# Fitting a minibinder to a helix-turn-helix protein

How does a small protein grip a surface that mixes greasy patches with charged side chains? Covering leucine, alanine and phenylalanine calls for close nonpolar packing, while the acids nearby need water or a polar partner. That is the problem posed by this helix-turn-helix domain-containing protein from Micrococcales.

The target sequence: MADTTPNRSLLRAAQILDAVEDVSRTVSEISRITGISVSATHRLASDLLELGFLRRTPDGEFYLGRRFNRSTAGEIARPFLETCRDATGETTQLWVRQGNFRVCVTSADSQHELRATLPELARLELPTGSAGELLSGTPAALLSLGQHGWVESVSVRTPGLASVSAPVRVDGKLLGAVCIAVPIARLDTGPGEEFGQAAIDCAKAIGAALGGD

The starting minibinder, 70 residues with three helices: SEPKNAMGATKEELKEIEKNLEKMDKELDKANSLADIAEILKKFRKLRKYPNLWHLIVVYAMRKLRKKQQ

In silico complex, binder last:
Amino acid sequence: MADTTPNRSLLRAAQILDAVEDVSRTVSEISRITGISVSATHRLASDLLELGFLRRTPDGEFYLGRRFNRSTAGEIARPFLETCRDATGETTQLWVRQGNFRVCVTSADSQHELRATLPELARLELPTGSAGELLSGTPAALLSLGQHGWVESVSVRTPGLASVSAPVRVDGKLLGAVCIAVPIARLDTGPGEEFGQAAIDCAKAIGAALGGD
Amino acid sequence: SEPKNAMGATKEELKEIEKNLEKMDKELDKANSLADIAEILKKFRKLRKYPNLWHLIVVYAMRKLRKKQQ
């Protein structure tokens, strides 16, 4: 979005996205449906294209872009995870529970050459790791959450790696966990002490962004 | 009687949305942390009833925050 009046630009952009929700359309068709001028529609659609909210067919029609190809929760969470990764220097991930497994919905990998990493959609059995303990609700995790707001784990799943996780809650329901994963070589005291508050802040922001009715 | 637009909002609802977006942007100008963003998003949570608008809001808010931190 450009640095224009945001209330008008955001609203118009939303109208464009809704107009192409189910079918691709030309600028002229979108303009007709939304009532936005052709020139403004073209400018806003170009901005949305650049941001990944729209794509274009070879024939010049616009349709919903790559931001809608993955889970909505993961795409909403991504900028928060990236911000946390940039602030800490360490890999920051969103995990959700599926049955007896946890799934890495989105990962913002550390830019260090030596780093914790897993592919998106990686599945690991519960209750391993700080995210696994948290998502399982183990007695140790519940105690740590009550004391610190985070859960940590050192070298349990993978030797040389540590992690700290914080809960993503929406209306009191646990939706997932933000996990910061770090090589032990870069820790001075422990992942909870060093990165626990960062995980909490990231998790709370994601929860606020995902909130339901 | 008022016909819905592409968002399914009346003319009155669109005016209210614009007012809330203006208020929210003023608060976003002051936000310096993820904690600040969380509080602002909670305050304006009624706008989540418009999913595409809400997604744009989150992206916009995070772009503003990240530009400040560069």
């Amino acid at each position: 979005m450009a640095d224009t009046t945001p209330n008008r630009s955001l609203l118009r952009a939303a109208q464009i996205l809704d107009a192409v929700e189910d079918v691709s359309r030309t600028v002229s068709e979108i303009s007709r449906i939304t009532g936005i001028s052709v020139s403004a529609t073209h400018r806003l659609a170009s901005d949305l294209l650049e941001l990944g909210f729209l794509r274009r067919t070879p024939d010049g029609e616009f349709y919903l872009g790559r931001r809608f190809n993955r889970s909505t929760a993961g795409e909403i969470a991504r900028p928060f995870l990236e911000t946390c990764r940039d602030a800490t220097g360490e890999t920051t991930q969103l995990w959700v529970r599926q049955g007896n497994f946890r799934v890495c919905v989105t990962s913002a990998d550390s830019q260090h050459e030596l780093r914790a990493t897993l592919p998106e959609l990686a599945r690991l059995e519960l209750p391993t790791g700080s995210a696994g303990e948290l998502l399982s609700g183990t007695p140790a995790a519940l105690l740590s959450l009550g004391q610190h707001g985070w859960v940590e784990s050192v070298s349990v799943r993978t030797p040389g790696l540590a992690s700290v996780s914080a809960p993503v809650r929406v209306d009191g329901k646990l939706l997932g966990a933000v996990c910061i994963a770090v090589p032990i070589a870069r820790l001075d005291t422990g992942p909870g002490e060093e990165f626990g508050q960062a995980a909490i802040d990231c998790a709370k922001a994601i929860g606020a962004a995902l909130g339901g009715d | 009687s008022e016909p819905k637009n592409a968002m399914g909002a009346t003319k009155e609802e669109l005016k209210e949305i614009e007012k809330n977006l203006e208020k929210m942007d003023k608060e976003l100008d002051k936000a310096n942390s993820l904690a600040d963003i969380a509080e602002i998003l909670k305050k304006f949570r009624k706008l989540r009833k418009y999913p595409n608008l809400w997604h744009l809001i989150v992206v916009y808010a995070m772009r503003k925050l990240r530009k400040k931190q560069q």

Every structure and every effect on binding here comes from computational prediction, not measurement. Each trial mutates the working design, meaning the best one so far.

## Trial 1: A6V

A6V is predicted to strengthen binding. In the binder's opening loop, Ala6 touches only the target's Asp18. Valine keeps that contact and reaches Gln15, Ala19 and Ile33, so its branched side chain probably fills spare room. A6V joins the working design.

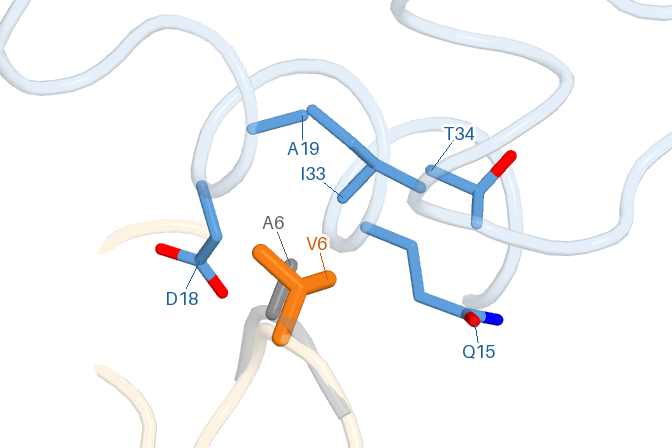
A6V beside target Gln15, Asp18, Ala19, Ile33 and Thr34, with the old side chain gray, the new one orange and the target's residues blue. Only one of the repeated predictions is pictured each time, with dashes for its possible hydrogen bonds; the discussion ignores those that don't recur across predictions.

## Trial 2: L41K and R48M

With L41K and R48M, predicted affinity falls far below that of the working design. In binder helix 2, Leu41 lies against target Ala208 and Ala209, and Arg48 against Gly211. The variant cannot be placed reliably, so its contacts are unknown. Burying lysine's charge could be costly, but either mutation may be responsible.

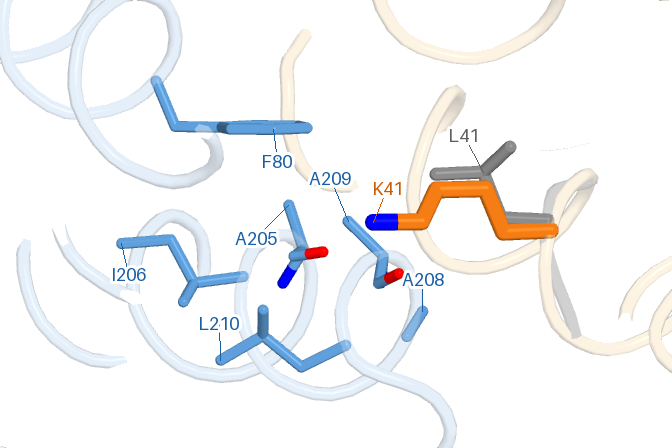
L41K laid onto the earlier design's pose, near target Phe80, Ala205, Ile206, Ala208, Ala209 and Leu210.

## Trial 3: I37M and L53M

I37M with L53M brings a large predicted loss of affinity. Binder Ile37, in helix 2, only grazes target Phe80, while Leu53, in helix 3, meets target Leu10 and Ala14. No trustworthy binding arrangement emerges. Flexible methionines may hold the helices less firmly than branched residues do, though the two effects cannot be separated.

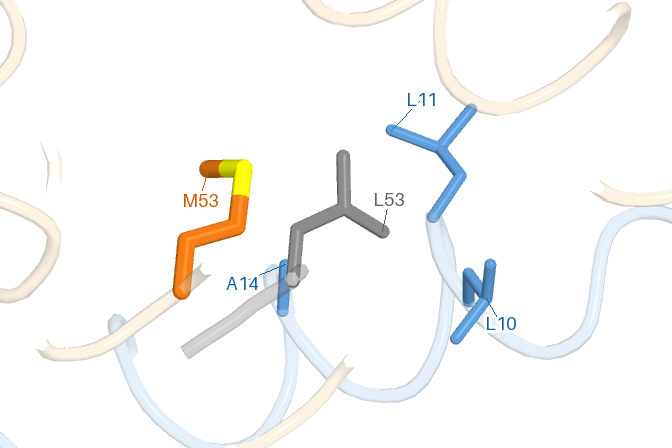
L53M with target Leu10, Leu11 and Ala14.

## Trial 4: V58I

V58I is predicted to leave binding about the same. In binder helix 3, both valine and isoleucine touch target Phe80 and Ala209, so the extra carbon finds no new partner. Elsewhere, binder Leu41 gains Phe80 as Leu34 loses it, and Arg66 loses its salt bridge to target Asp86. Valine stays.

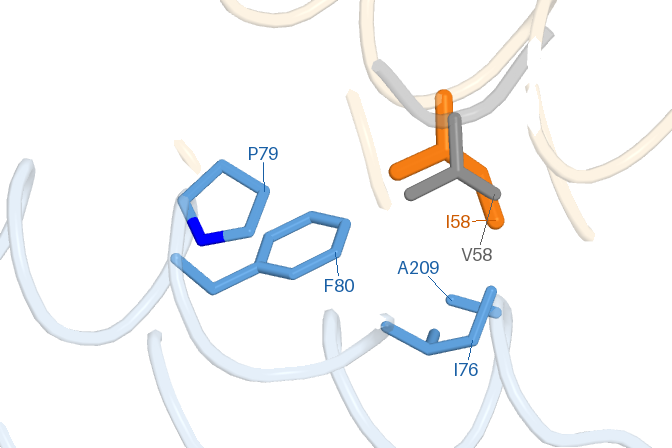
V58I among target Ile76, Pro79, Phe80 and Ala209.

## Trial 5: N5S

N5S is a predicted step back from the working design. Binder Asn5, in the loop, hardly reaches target Gln15, whereas serine hydrogen-bonds to Asp18. But neighboring Val6 shifts toward target Leu11 and Ala14, giving up Ala19 and Ile33. The new bond seems a poor trade for that packing.

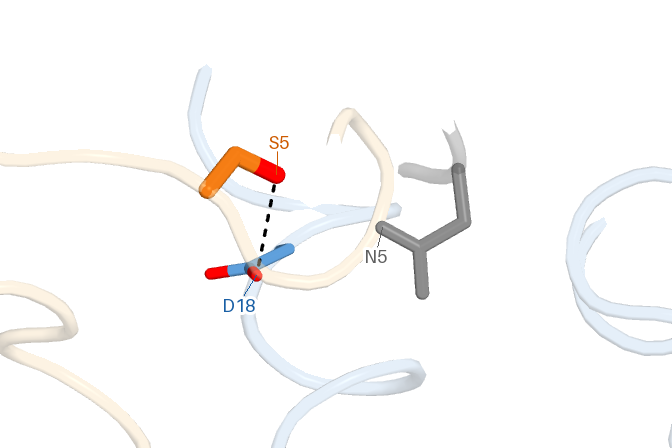
N5S near target Asp18, with the old binder laid onto the new pose.

## Trial 6: L14A and L34Q

Together, L14A and L34Q are roughly neutral for predicted affinity. In binder helix 1, alanine nearly loses Leu14's contact with target Leu11. In helix 2, glutamine keeps Leu34's contacts with target Phe80 and Thr83 but drops Cys84, Asp201, Cys202 and Ala205. These losses cost surprisingly little, and the contacts do not show why. Neither mutation is kept.

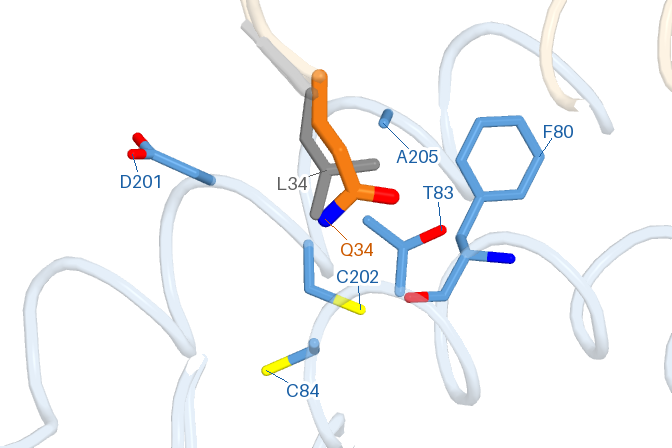
L34Q with target Phe80, Thr83, Cys84, Asp201, Cys202 and Ala205.

## Trial 7: L53R

L53R is predicted to weaken binding. The binder trades leucine's packing against target Leu10 and Ala14 for a salt bridge to Asp18, and its Val6 loses target Gln15, Ala19 and Ile33. An ion pair that competes with water probably cannot repay the lost nonpolar contact.

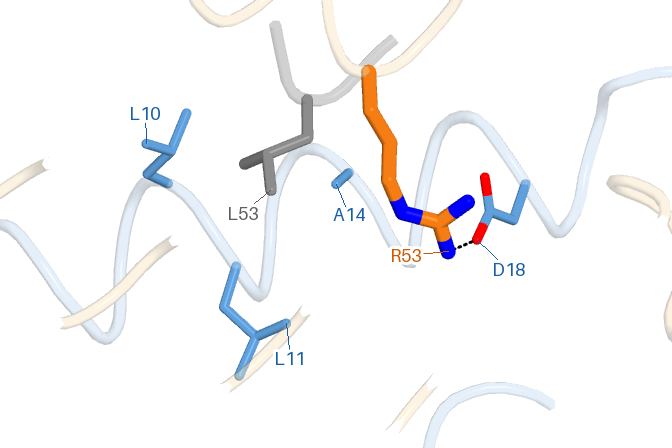
L53R beside target Leu10, Leu11, Ala14 and Asp18.

## Trial 8: R66K

The predicted affinity with R66K about equals that of the working design. Near the end of binder helix 3, Arg66 touches target Glu82, hydrogen-bonds to Thr83 and forms a salt bridge with Asp86. Lysine holds no lasting contact. Arginine's interactions may be worth little, or be offset by repulsion from target Arg85. Arginine stays.

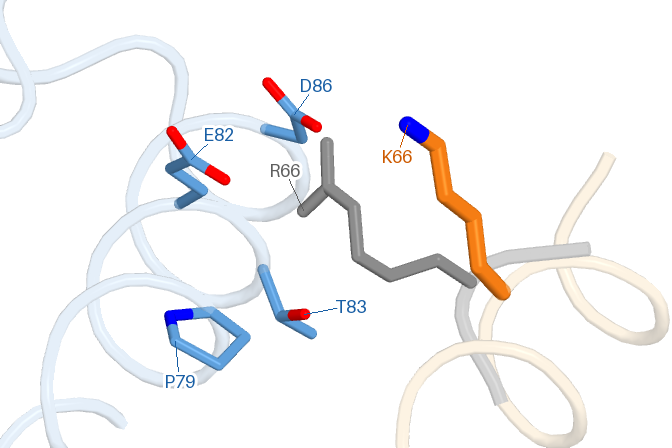
R66K near target Pro79, Glu82, Thr83 and Asp86.

## Trial 9: L14F and L34Q

L14F with L34Q yields no clear change in predicted affinity. Binder Phe14 keeps target Leu11 and adds Gln15, while Gln34 again retains only target Phe80 and Thr83. Alanine and phenylalanine at position 14 fare alike alongside Gln34, suggesting that size matters little there. The pair is set aside.

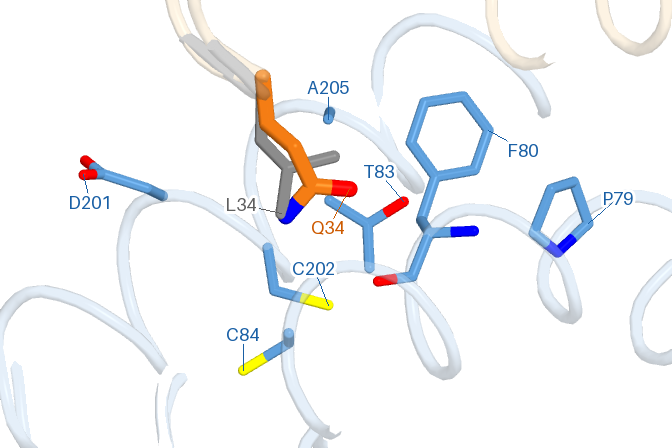
L34Q with target Pro79, Phe80, Thr83, Cys84, Asp201, Cys202 and Ala205.

## Trial 10: Y60H and M62A

Y60H and M62A are predicted to make a better binder. Both shrink side chains in binder helix 3. His60 keeps tyrosine's contact with target Leu10 but loses Pro6, and Ala62 still touches target Pro79 and Phe80, as methionine does.

Meanwhile, binder Ile37 and Leu41 settle against Phe80, and Trp54 against target Ala209. Less bulk may let the helices seat more closely, though neither mutation can be credited alone. Both enter the working design.

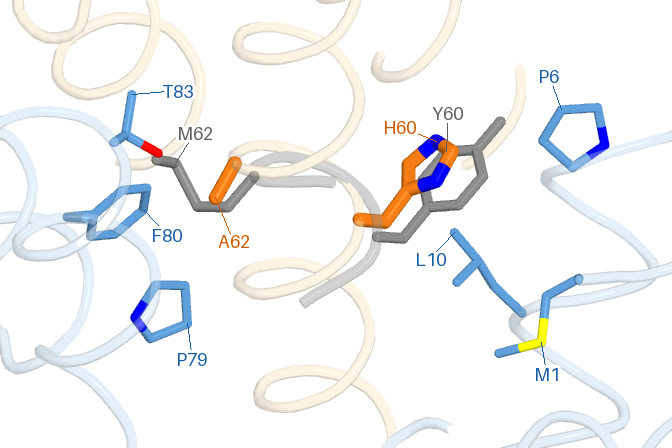
M62A and Y60H with target Met1, Pro6, Leu10, Pro79, Phe80 and Thr83.

## Trial 11: L41S

L41S is a predicted setback. Binder Leu41 now spans target Phe80, Ala208 and Ala209, but serine reaches only Ala208. A small polar side chain likely leaves this greasy patch underfilled. That reading also fits the earlier Lys41 variant, although a second mutation clouds that case.

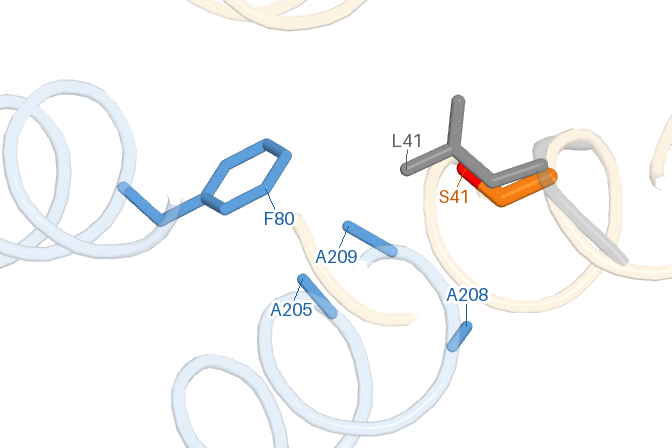
L41S facing target Phe80, Ala205, Ala208 and Ala209.

## Trial 12: I37M and W54M

I37M with W54M sharply reduces predicted affinity, and the modelled placement becomes unreliable. In the working design, binder Ile37 touches target Phe80, while Trp54, in helix 3, rests on Ala209 and hydrogen-bonds to its backbone. Methionine's side chain cannot donate that bond. However, I37M also appears in the heavy loss of trial 3, so the blame remains uncertain.

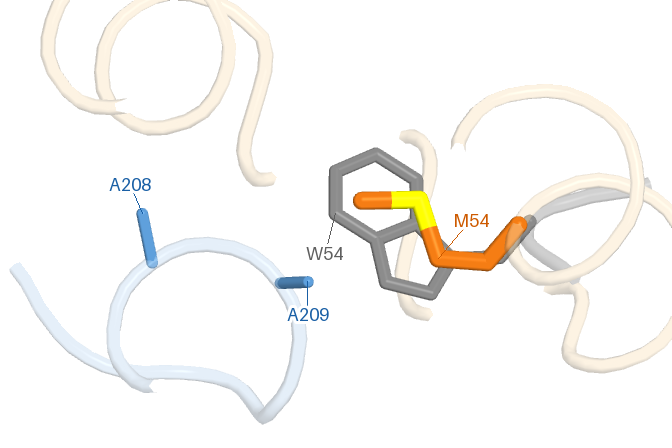
W54M next to target Ala208 and Ala209.

## Trial 13: V59Q

V59Q is expected to weaken binding. In binder helix 3, glutamine keeps valine's contact with target Phe53 and adds Pro79. Nearby, binder His55 loses target Phe53 and Arg67 while gaining Phe68. The longer, polar side chain may unsettle the packing around Phe53.

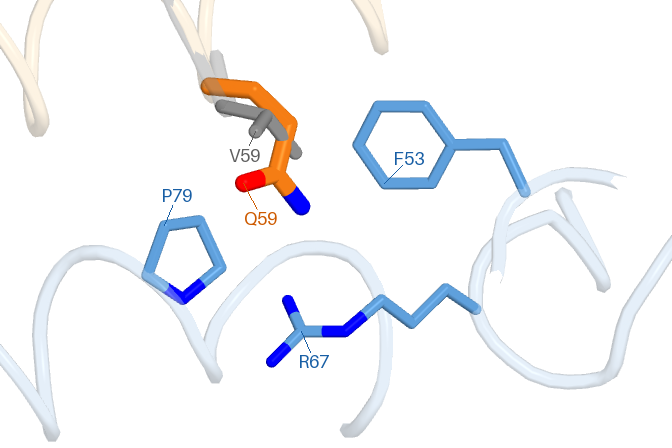
V59Q with target Phe53, Arg67 and Pro79.

## Trial 14: A35G and N52R

With A35G and N52R, predicted affinity roughly matches that of the working design. Glycine in binder helix 2 all but loses alanine's contact with target Asp201. In helix 3, Asn52 touches target Leu17 and hydrogen-bonds to Asp18 and Glu21. Arginine instead forms a salt bridge with Glu21 and lies against Leu17, Asp18 and Phe68. The exchange may be even, or the mutations may cancel. Neither is carried forward.

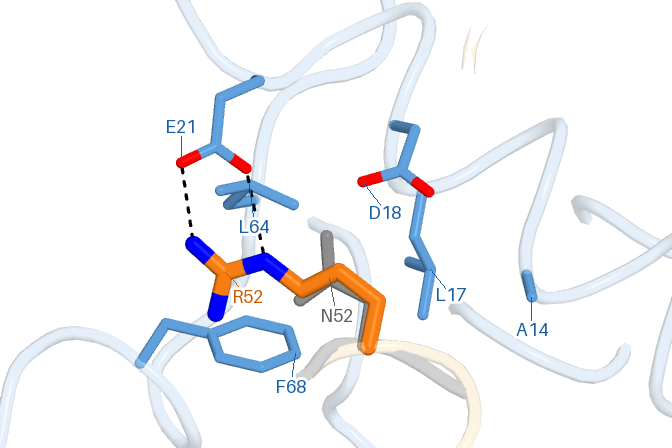
N52R among target Ala14, Leu17, Asp18, Glu21, Leu64 and Phe68.

## Trial 15: K15E and H55F

K15E with H55F brings a predicted gain in affinity. Position 15, in binder helix 1, has no persistent target contact as lysine or glutamate. In helix 3, Phe55 keeps histidine's contacts with target Phe53 and Ile76, loses Arg67, and adds Phe68 and Glu75. A nonpolar ring plausibly suits these aromatic neighbors, but the charge reversal could also contribute. Both mutations are kept.

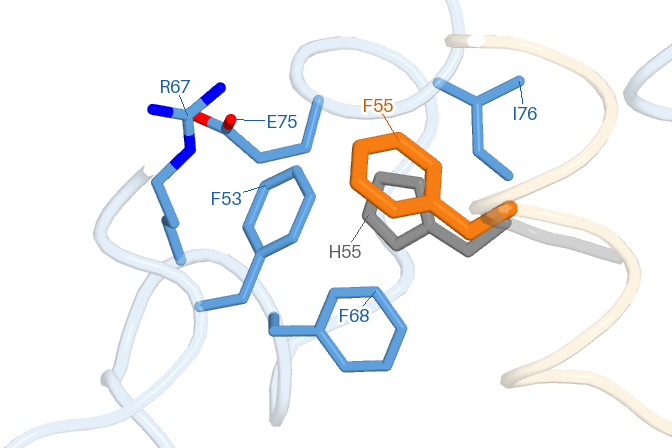
H55F with target Phe53, Arg67, Phe68, Glu75 and Ile76.

## The final design

The best design combines A6V, K15E, H55F, Y60H and M62A. It is predicted to bind far better than the starting design, with a confidently modelled interface.

Its sequence: SEPKNVMGATKEELEEIEKNLEKMDKELDKANSLADIAEILKKFRKLRKYPNLWFLIVVHAARKLRKKQQ

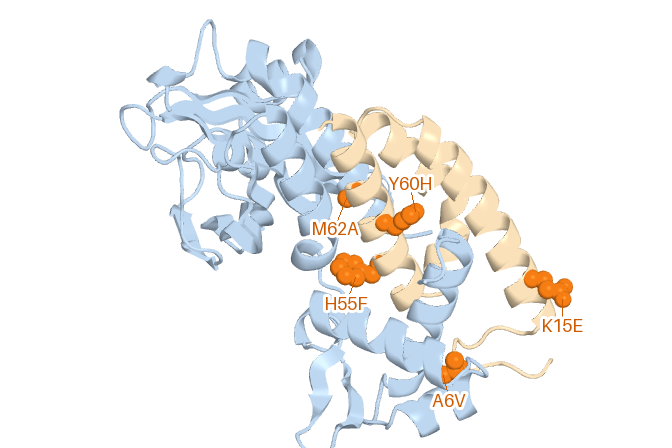
The final complex, with the target pale blue, the binder pale orange and the side chains that differ from the start as orange spheres.

## What this target wants

The predictions favor well-fitted nonpolar side chains. The clearest cases are binder Val6 against target Ala19 and Ile33, Leu41 across Phe80, Ala208 and Ala209, Leu53 on Leu10 and Ala14, and Val59 beside Phe53.

On evidence from paired mutations, they also favor Phe55 between target Phe53 and Phe68, and the smaller His60 and Ala62. Binder Ile37, Arg48 and Trp54 are prudent to keep, though none is changed alone. Near target Asp18 and Glu21, position 52 accommodates asparagine or arginine. Positions 14, 34, 35, 58 and 66 appear to tolerate the substitutions tried.

The predictions argue against polar or charged replacements at binder positions 41, 53 and 59, and against loop changes that displace Val6. Here, a new hydrogen bond or salt bridge does not appear to be worth the nonpolar packing it disrupts.